The site on the DNA/RNA-binding protein Alba from Candidatus Micrarchaeota poses a problem of mixed chemistry. Its largely helical surface sets methionine, leucine, valine and phenylalanine side chains among polar and charged ones, so a binder must cover greasy groups without depriving their neighbours of hydrogen bonds. The binder here is a nanobody of 116 residues. All structures and all shifts in binding described below are computational predictions, and none has been confirmed by measurement.

Target sequence: MADEMNVANDETRTEEEGRKTNETNIVYIGKKPTMNYVLAVVTQFNNGMNEVSIKARGNSISKAVDVKEIVINKFLTDVKQKDISTASEELTNEDGSKSKVSSINITLMK

Starting nanobody sequence: QVQLQESGGGLVQAGGSLRLSCAASGNISSNHLMGWYRQAPGKEREFVAGIYEKLTLYADSVKGRFTISRDNAKNTVYLQMNSLKPEDTAVYYCAAFSADGISVYWGQGTQVTVSS

In silico complex, binder last:
């Protein structure tokens, strides 16, 4: 299960450097409400990122798709889906056992 | 159900200012994103500004000129619009998003007209 991502406050406050390239461009979908992740994505673009990736695993994949659709259709209509990829990933559970889980990576660009 | 009531629109000269208000009723709290969209004639509705808890967002076209704020005690969101331009002319809609983003609640809109 994907852990939460710190979605709104710190990234919004710390990412205002003029013309600097910023490597923080991934939003991992976790347990917080969908709109927290929408804000995280929108904030990265507003701070000057040209690409943002949305990543999710398992049951969070549907939420990742919702986040992408809301960003593109309700907030940043000049942003496009550049790529979408899926994979099977291996996780080590807390008890040491192994699980395979589906994952998605949605890349958005201006 | 959620109801949103806008006020404060009107006619203003370019360079002037207006303050829009959106009073929310029903089950809407500061943990819901609230904001402003606008629709000019012949155009699609576009995002203007949003507020979620203490975080604010602005469309590039209004950054530095518009300020969104919230009074939690009155459950009201404000849009202070300064340095208005004719291209800001539109119907301005208050919006509130459900936490899952599936529902968007809209006000009836308030007209802002900026004359040159």
């Amino acid at each position: 299960m994907a852990d939460e991502m710190n979605v709104a406050n710190d990234e919004t406050r710390t990412e205002e450097e003029g013309r600097k390239t910023n490597e923080t461009n991934i939003v991992y979908i976790g347990k917080k409400p969908t709109m927290n992740y929408v804000l995280a994505v929108v904030t990265q673009f507003n701070n000057g990122m040209n690409e943002v990736s949305i990543k999710a695993r398992g049951n969070s994949i549907s939420k990742a798709v919702d986040v992408k659709e809301i960003v593109i259709n309700k907030f940043l209509t000049d942003v496009k889906q550049k790529d979408i990829s899926t994979a099977s990933e291996e996780l080590t559970n807390e008890d040491g056992s192994k699980s395979k889980v589906s994952s998605i990576n949605i890349t958005l660009m201006k | 159900q959620v109801q949103l009531q806008e006020s404060g629109g009107g006619l203003v000269q370019a360079g002037g200012s207006l303050r829009l208000s959106c009073a929310a009723s029903g089950n809407i709290s500061s943990n819901h994103l609230m904001g402003w969209y606008r629709q000019a004639p012949g155009k699609e509705r576009e995002f203007v500004a949003g507020i979620y808890e203490k975080l604010t967002l602005y469309a590039d076209s209004v950054k530095g000129r518009f300020t969104i704020s919230r009074d939690n005690a009155k459950n009201t969101v404000y849009l202070q619009m300064n340095s208005l331009k004719p291209e800001d002319t539109a119907v301005y809609y208050c919006a509130a998003f459900s936490a899952d983003g599936i529902s968007v609640y809209w006000g009836q809109g308030t007209q802002v007209t900026v004359s040159s």

Residues are numbered sequentially along each chain, not by an antibody scheme. In the starting model, the binder's L33 in CDR1, Y52 and L57 in CDR2, and F97 in CDR3 share the target's helical residues M35, L39, V42 and F75 between them. The binder's framework also takes part: F47 rests on the target's F75, Y37 and K63 hydrogen-bond to the backbone of the target's K74 and N46 respectively, and D60 forms a salt bridge with the target's K110. Each round makes one change to the binder and compares the variant with the baseline, the best design up to that point.

In round 1, L33→A in CDR1 is a predicted setback for binding. The original leucine lies against the target's M35, L39 and F75, whereas the alanine variant cannot be placed on the target with confidence. A methyl group has little of the reach of leucine, so the change probably leaves this hydrophobic cluster partly uncovered. The starting design remains the baseline.

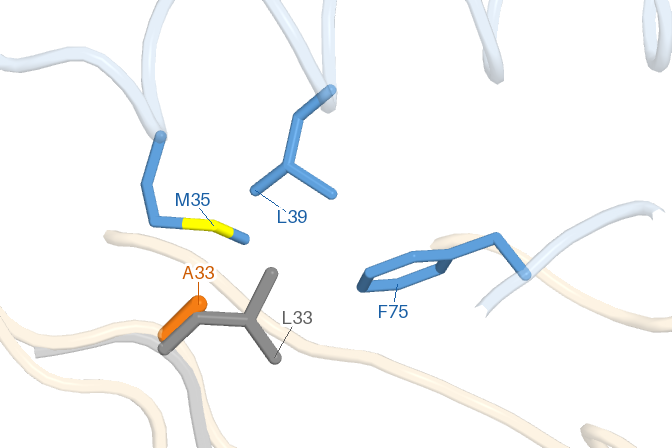
L33→A is shown with the target's M35, L39 and F75, with the old side chain in gray, the new one in orange and target residues in blue, as in all the close-ups. Dashes in these pictures mark polar contacts in a single prediction; the text counts only contacts that most of the models share.

Round 2 tests F97→Y in CDR3, and the modelled variant seems to bind the target less strongly than the baseline. The phenylalanine ring contacts the target's M35, K74 and F75, and no reliable binding mode emerges with tyrosine. The two residues differ only by a hydroxyl, which may lack either room or a hydrogen-bond partner among these side chains. F97 stays.

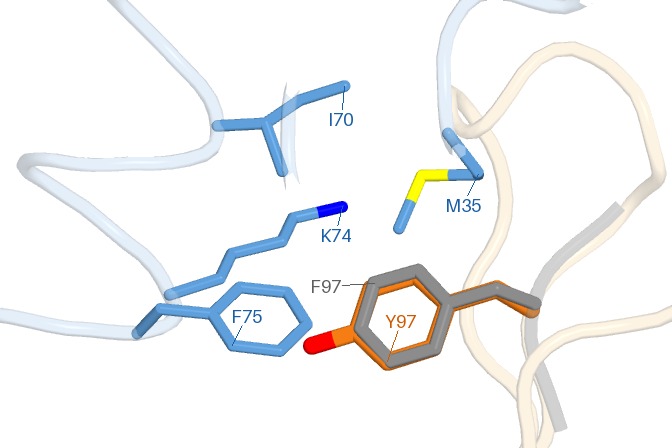
F97→Y is shown beside the target's M35, I70, K74 and F75.

According to the prediction for round 3, D100→Y in CDR3 makes the binder much worse at holding the target. The aspartate only grazes the target's T34 and I70, yet replacing it leaves the complex without a dependable model. Such light contact does not explain so large a loss. The ring may crowd the interface, or the loop may need aspartate to keep its shape. The change is dropped.

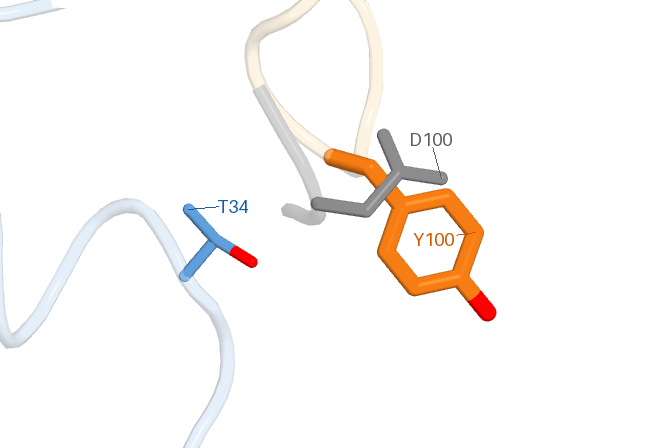
D100→Y is shown next to the target's T34.

Round 4 introduces F97→N, and the computed affinity falls far below that of the baseline. A small polar amide replaces the ring that lies against the target's M35, K74 and F75, and the variant's position on the target becomes uncertain. Asparagine offers little nonpolar surface and is costly to remove from water, which plausibly makes it a poor partner for methionine, phenylalanine and the hydrocarbon stem of lysine. The baseline is unchanged.

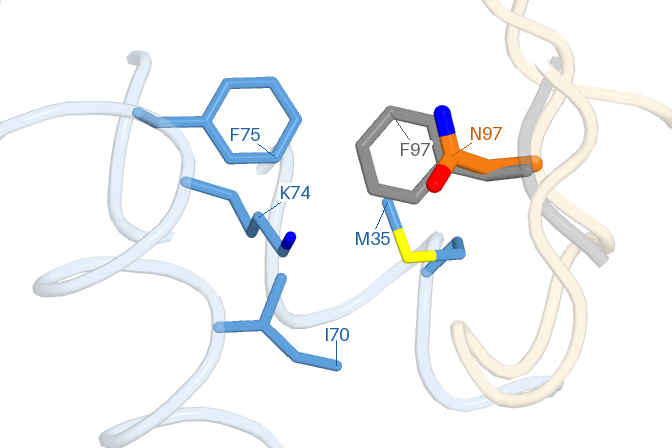
F97→N is shown with the target's M35, I70, K74 and F75, the variant laid onto the earlier design's pose.

In round 5, the L57→F variant, altered in CDR2, is predicted to perform worse than the baseline. Leucine here meets the target's L39 and V42, while phenylalanine yields no trustworthy arrangement of the two proteins. Both side chains are hydrophobic, so shape is the likelier problem: a broad, rigid ring may fit badly against this stretch of helix. The change is not kept.

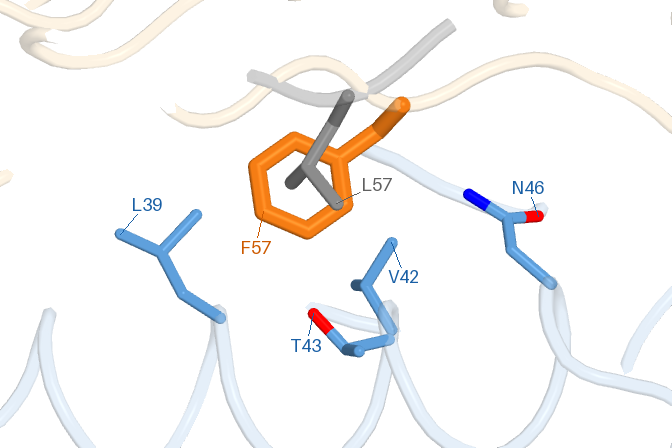
L57→F is shown against the target's L39, V42, T43 and N46.

In round 6, Y52→N in CDR2 is computed to be a roughly neutral change for binding. The tyrosine hydrogen-bonds to the target's N36 and rests against both N36 and L39. In the variant the nanobody sits differently on the target, and the asparagine merely brushes the target's N46. Because the whole pose shifts, this comparison says little about what the tyrosine contributes in its original setting. The baseline keeps Y52.

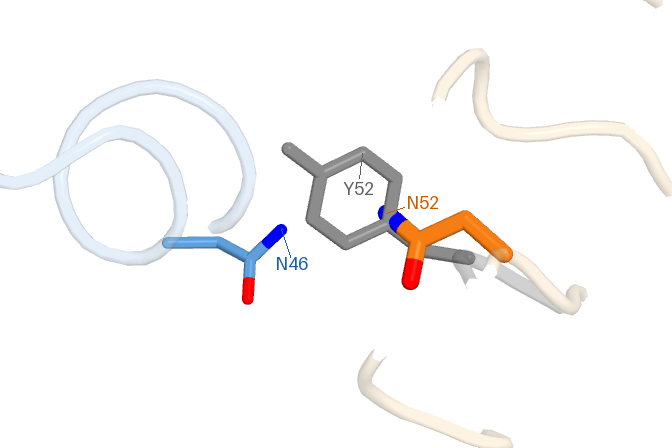
Y52→N is shown near the target's N46, with the old binder laid onto the new pose.

Round 7 tests L57→I, and in the model this variant appears to bind more strongly than the baseline. Isoleucine keeps the leucine's contacts with the target's L39 and V42 and also reaches F75. The two residues are isomers, so the gain likely comes from moving the branch closer to the backbone, which presents the same amount of hydrocarbon in a better-fitting shape. The I57 variant becomes the baseline.

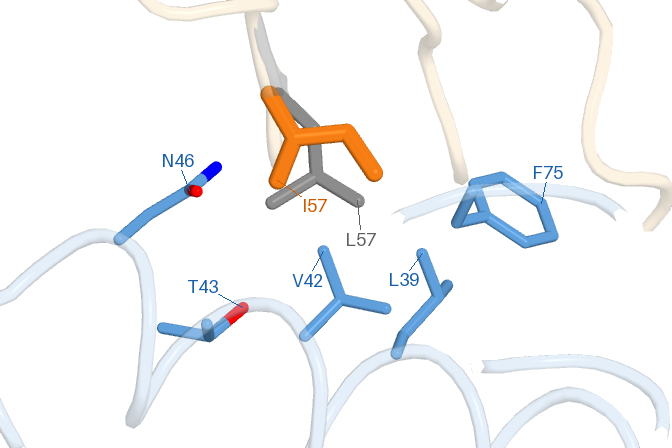
L57→I is shown among the target's L39, V42, T43, N46 and F75.

Round 8 applies F97→Y to the new baseline, and by the prediction it leaves the binder far worse at holding the target. Phenylalanine still contacts the target's M35, K74 and F75, and tyrosine again gives no convincing complex. The loss in both backgrounds supports the inference that this spot does not accommodate a hydroxyl at the tip of the ring. F97 is retained.

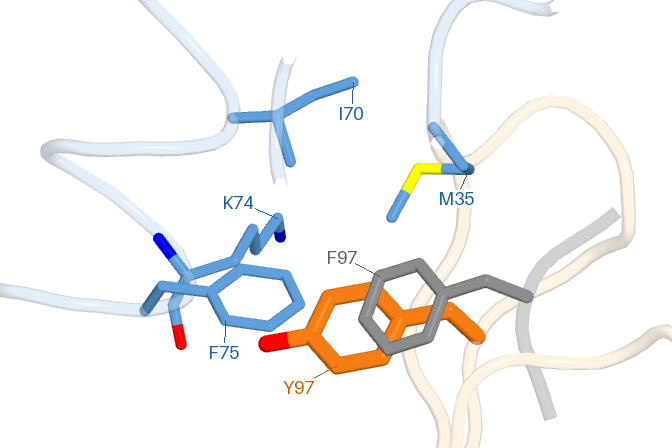
F97→Y, made in the I57 background, is shown with the target's M35, I70, K74 and F75.

With I57→Y in round 9, the expected affinity drops sharply relative to the baseline. The isoleucine bridges the target's L39, V42 and F75, but the tyrosine variant has no well-defined placement. Both aromatic residues tried at position 57 have now fared worse than the aliphatic ones they replace, which suggests a space suited to a compact, branched side chain. I57 stays.

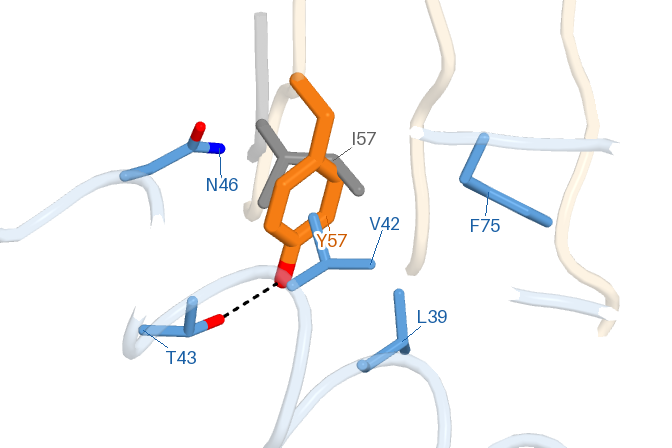
I57→Y is shown facing the target's L39, V42, T43, N46 and F75.

In round 10, the L55→T variant, altered in CDR2, is computed to perform better than the baseline. Leucine and threonine both lie against the target's L39, so the contacts do not account for the gain. One possibility is that threonine keeps a methyl group available for packing while its hydroxyl is more comfortable near solvent. T55 joins I57 in the baseline.

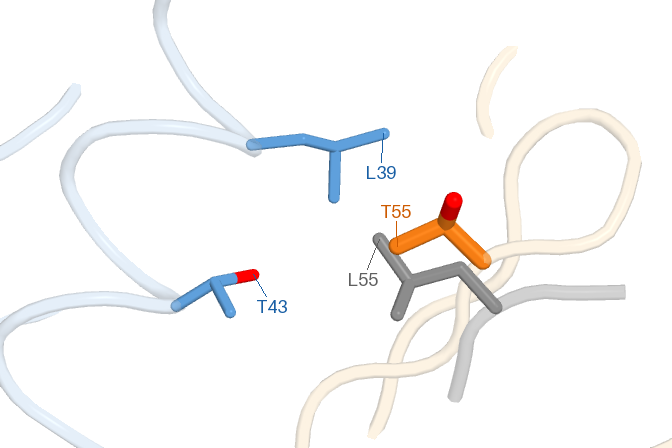
L55→T is shown beside the target's L39 and T43.

In round 11, G101→K in CDR3 is predicted to be a severe setback for binding. The glycine sits just within reach of the target's T34, M35 and I70, and with lysine the binding mode can no longer be assigned with confidence. A long, charged side chain may have nowhere to go so close to the target. The loop may also depend on backbone angles that only glycine adopts easily, and this one variant cannot separate the two explanations. G101 is kept.

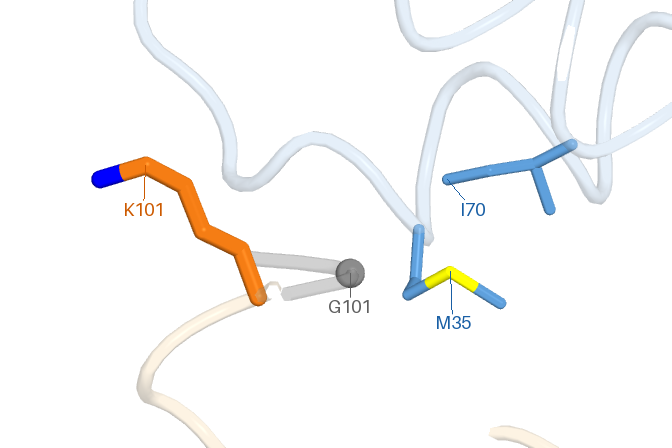
G101→K is shown with the target's M35 and I70, the variant laid onto the earlier design's pose.

Round 12 tests A99→W in CDR3, and the variant is expected to bind far less strongly than the baseline. The alanine touches the target's P33, and its backbone hydrogen-bonds with the backbone of the target's T34 and M35. The tryptophan variant produces no credible docked structure. Backbone pairing requires a close approach, which a bulky, rigid indole could obstruct. The change is discarded.

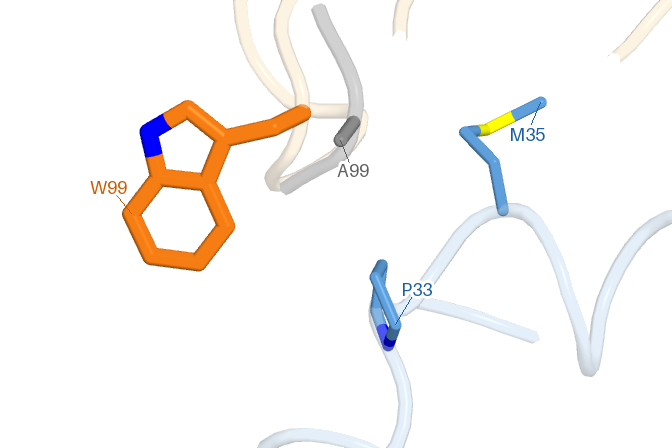
A99→W is shown next to the target's P33 and M35.

According to the calculation in round 13, F97→L makes the binder much worse at holding the target. Leucine preserves the contacts with the target's M35 and F75 but loses the one with K74. A hydrogen bond between the binder's D100 and the target's T34, made through the backbone and present in the current baseline, also disappears. Hydrophobicity alone is evidently not enough, and the phenyl ring may both span the site and help position the adjoining part of CDR3. F97 remains.

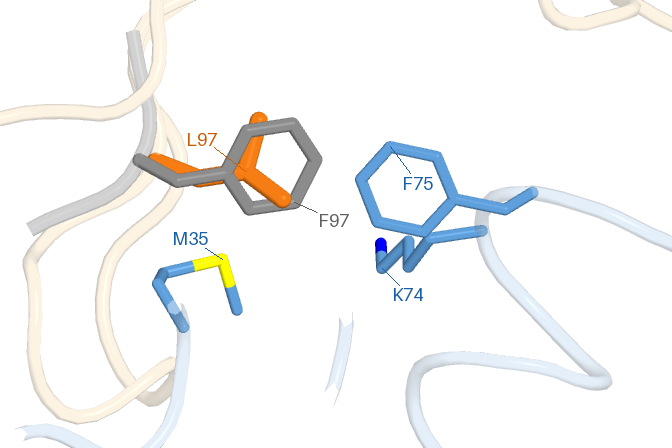
F97→L is shown with the target's M35, K74 and F75.

Round 14 applies D100→Y to the current baseline, and the predicted affinity is greatly lowered. The aspartate now takes part in the backbone hydrogen bond to the target's T34, while the tyrosine variant once more lacks a reliable pose. Round 3 shows a large loss even without that bond, so crowding or a disturbed loop shape is a more consistent explanation than loss of the bond alone. D100 stays.

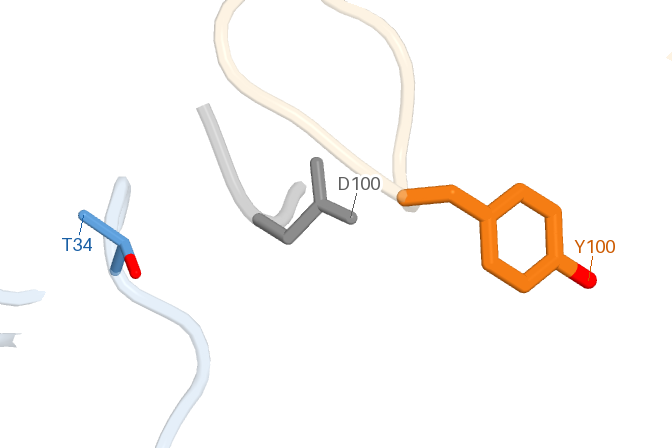
D100→Y is shown near the target's T34, the variant laid onto the earlier design's pose.

In round 15, the Y52→N variant is modelled as performing on par with the baseline. Asparagine keeps the contact with the target's L39 but gives up both the hydrogen bond and the packing with N36. That this costs nothing evident suggests that the N36 interaction adds little overall, perhaps because water can satisfy the amide equally well. With no gain from the change, Y52 is retained.

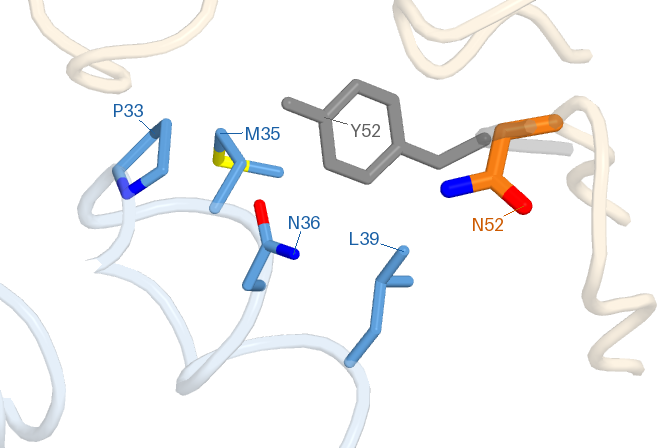
Y52→N is shown with the target's P33, M35, N36 and L39.

In round 16, A99→E is a predicted improvement for binding. Glutamate touches the target's P33 and preserves the backbone hydrogen bonds with T34 and M35, just as alanine does. No new salt bridge appears, and the contacts leave the gain unexplained. Size alone cannot be the rule at position 99, and a flexible glutamate may be able to turn toward solvent where tryptophan cannot. E99 is carried forward.

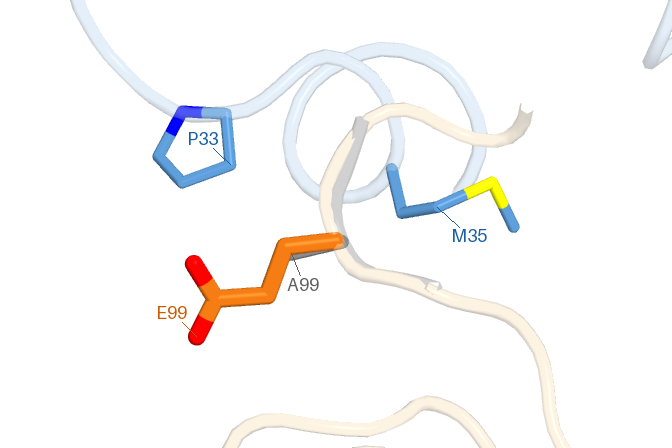
A99→E is shown beside the target's P33 and M35.

The best design overall combines L57→I, L55→T and A99→E. It is predicted to bind far better than the starting nanobody, and its interface is modelled with confidence.

Final nanobody sequence: QVQLQESGGGLVQAGGSLRLSCAASGNISSNHLMGWYRQAPGKEREFVAGIYEKTTIYADSVKGRFTISRDNAKNTVYLQMNSLKPEDTAVYYCAAFSEDGISVYWGQGTQVTVSS

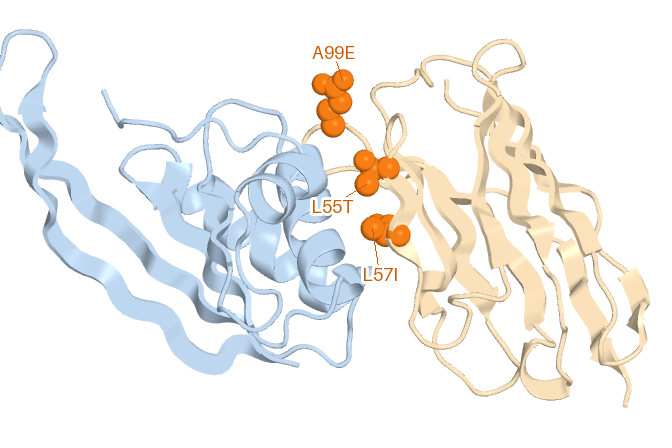
The whole final complex is shown with the target in pale blue, the binder in pale orange and the side chains that differ from the start as orange spheres.

Taken together, the predictions favor a closely fitted hydrophobic cover over the target's M35, L39, V42 and F75. On the binder, this means phenylalanine at 97, which also reaches the target's K74, leucine rather than alanine at 33, and a branched aliphatic residue at 57, where isoleucine does best. Threonine is preferred to leucine at 55, and position 52 accepts tyrosine or asparagine. Along the target's P33, T34 and M35, the models favor a CDR3 that pairs through its backbone, with glutamate at 99, aspartate at 100 and glycine at 101.

The final model also keeps the framework contacts of the binder's Y37, F47, D60 and K63 and has a backbone hydrogen bond between the binder's Y58 and the target's N46, though no round tests these positions. The binder's D60 pairs with the target's K110 but also lies near the like charge of its D78. The changes to avoid, on these predictions, are aromatic rings at 57, tyrosine, asparagine or leucine at 97, and tryptophan at 99, tyrosine at 100 or lysine at 101, where the loop runs close to the target.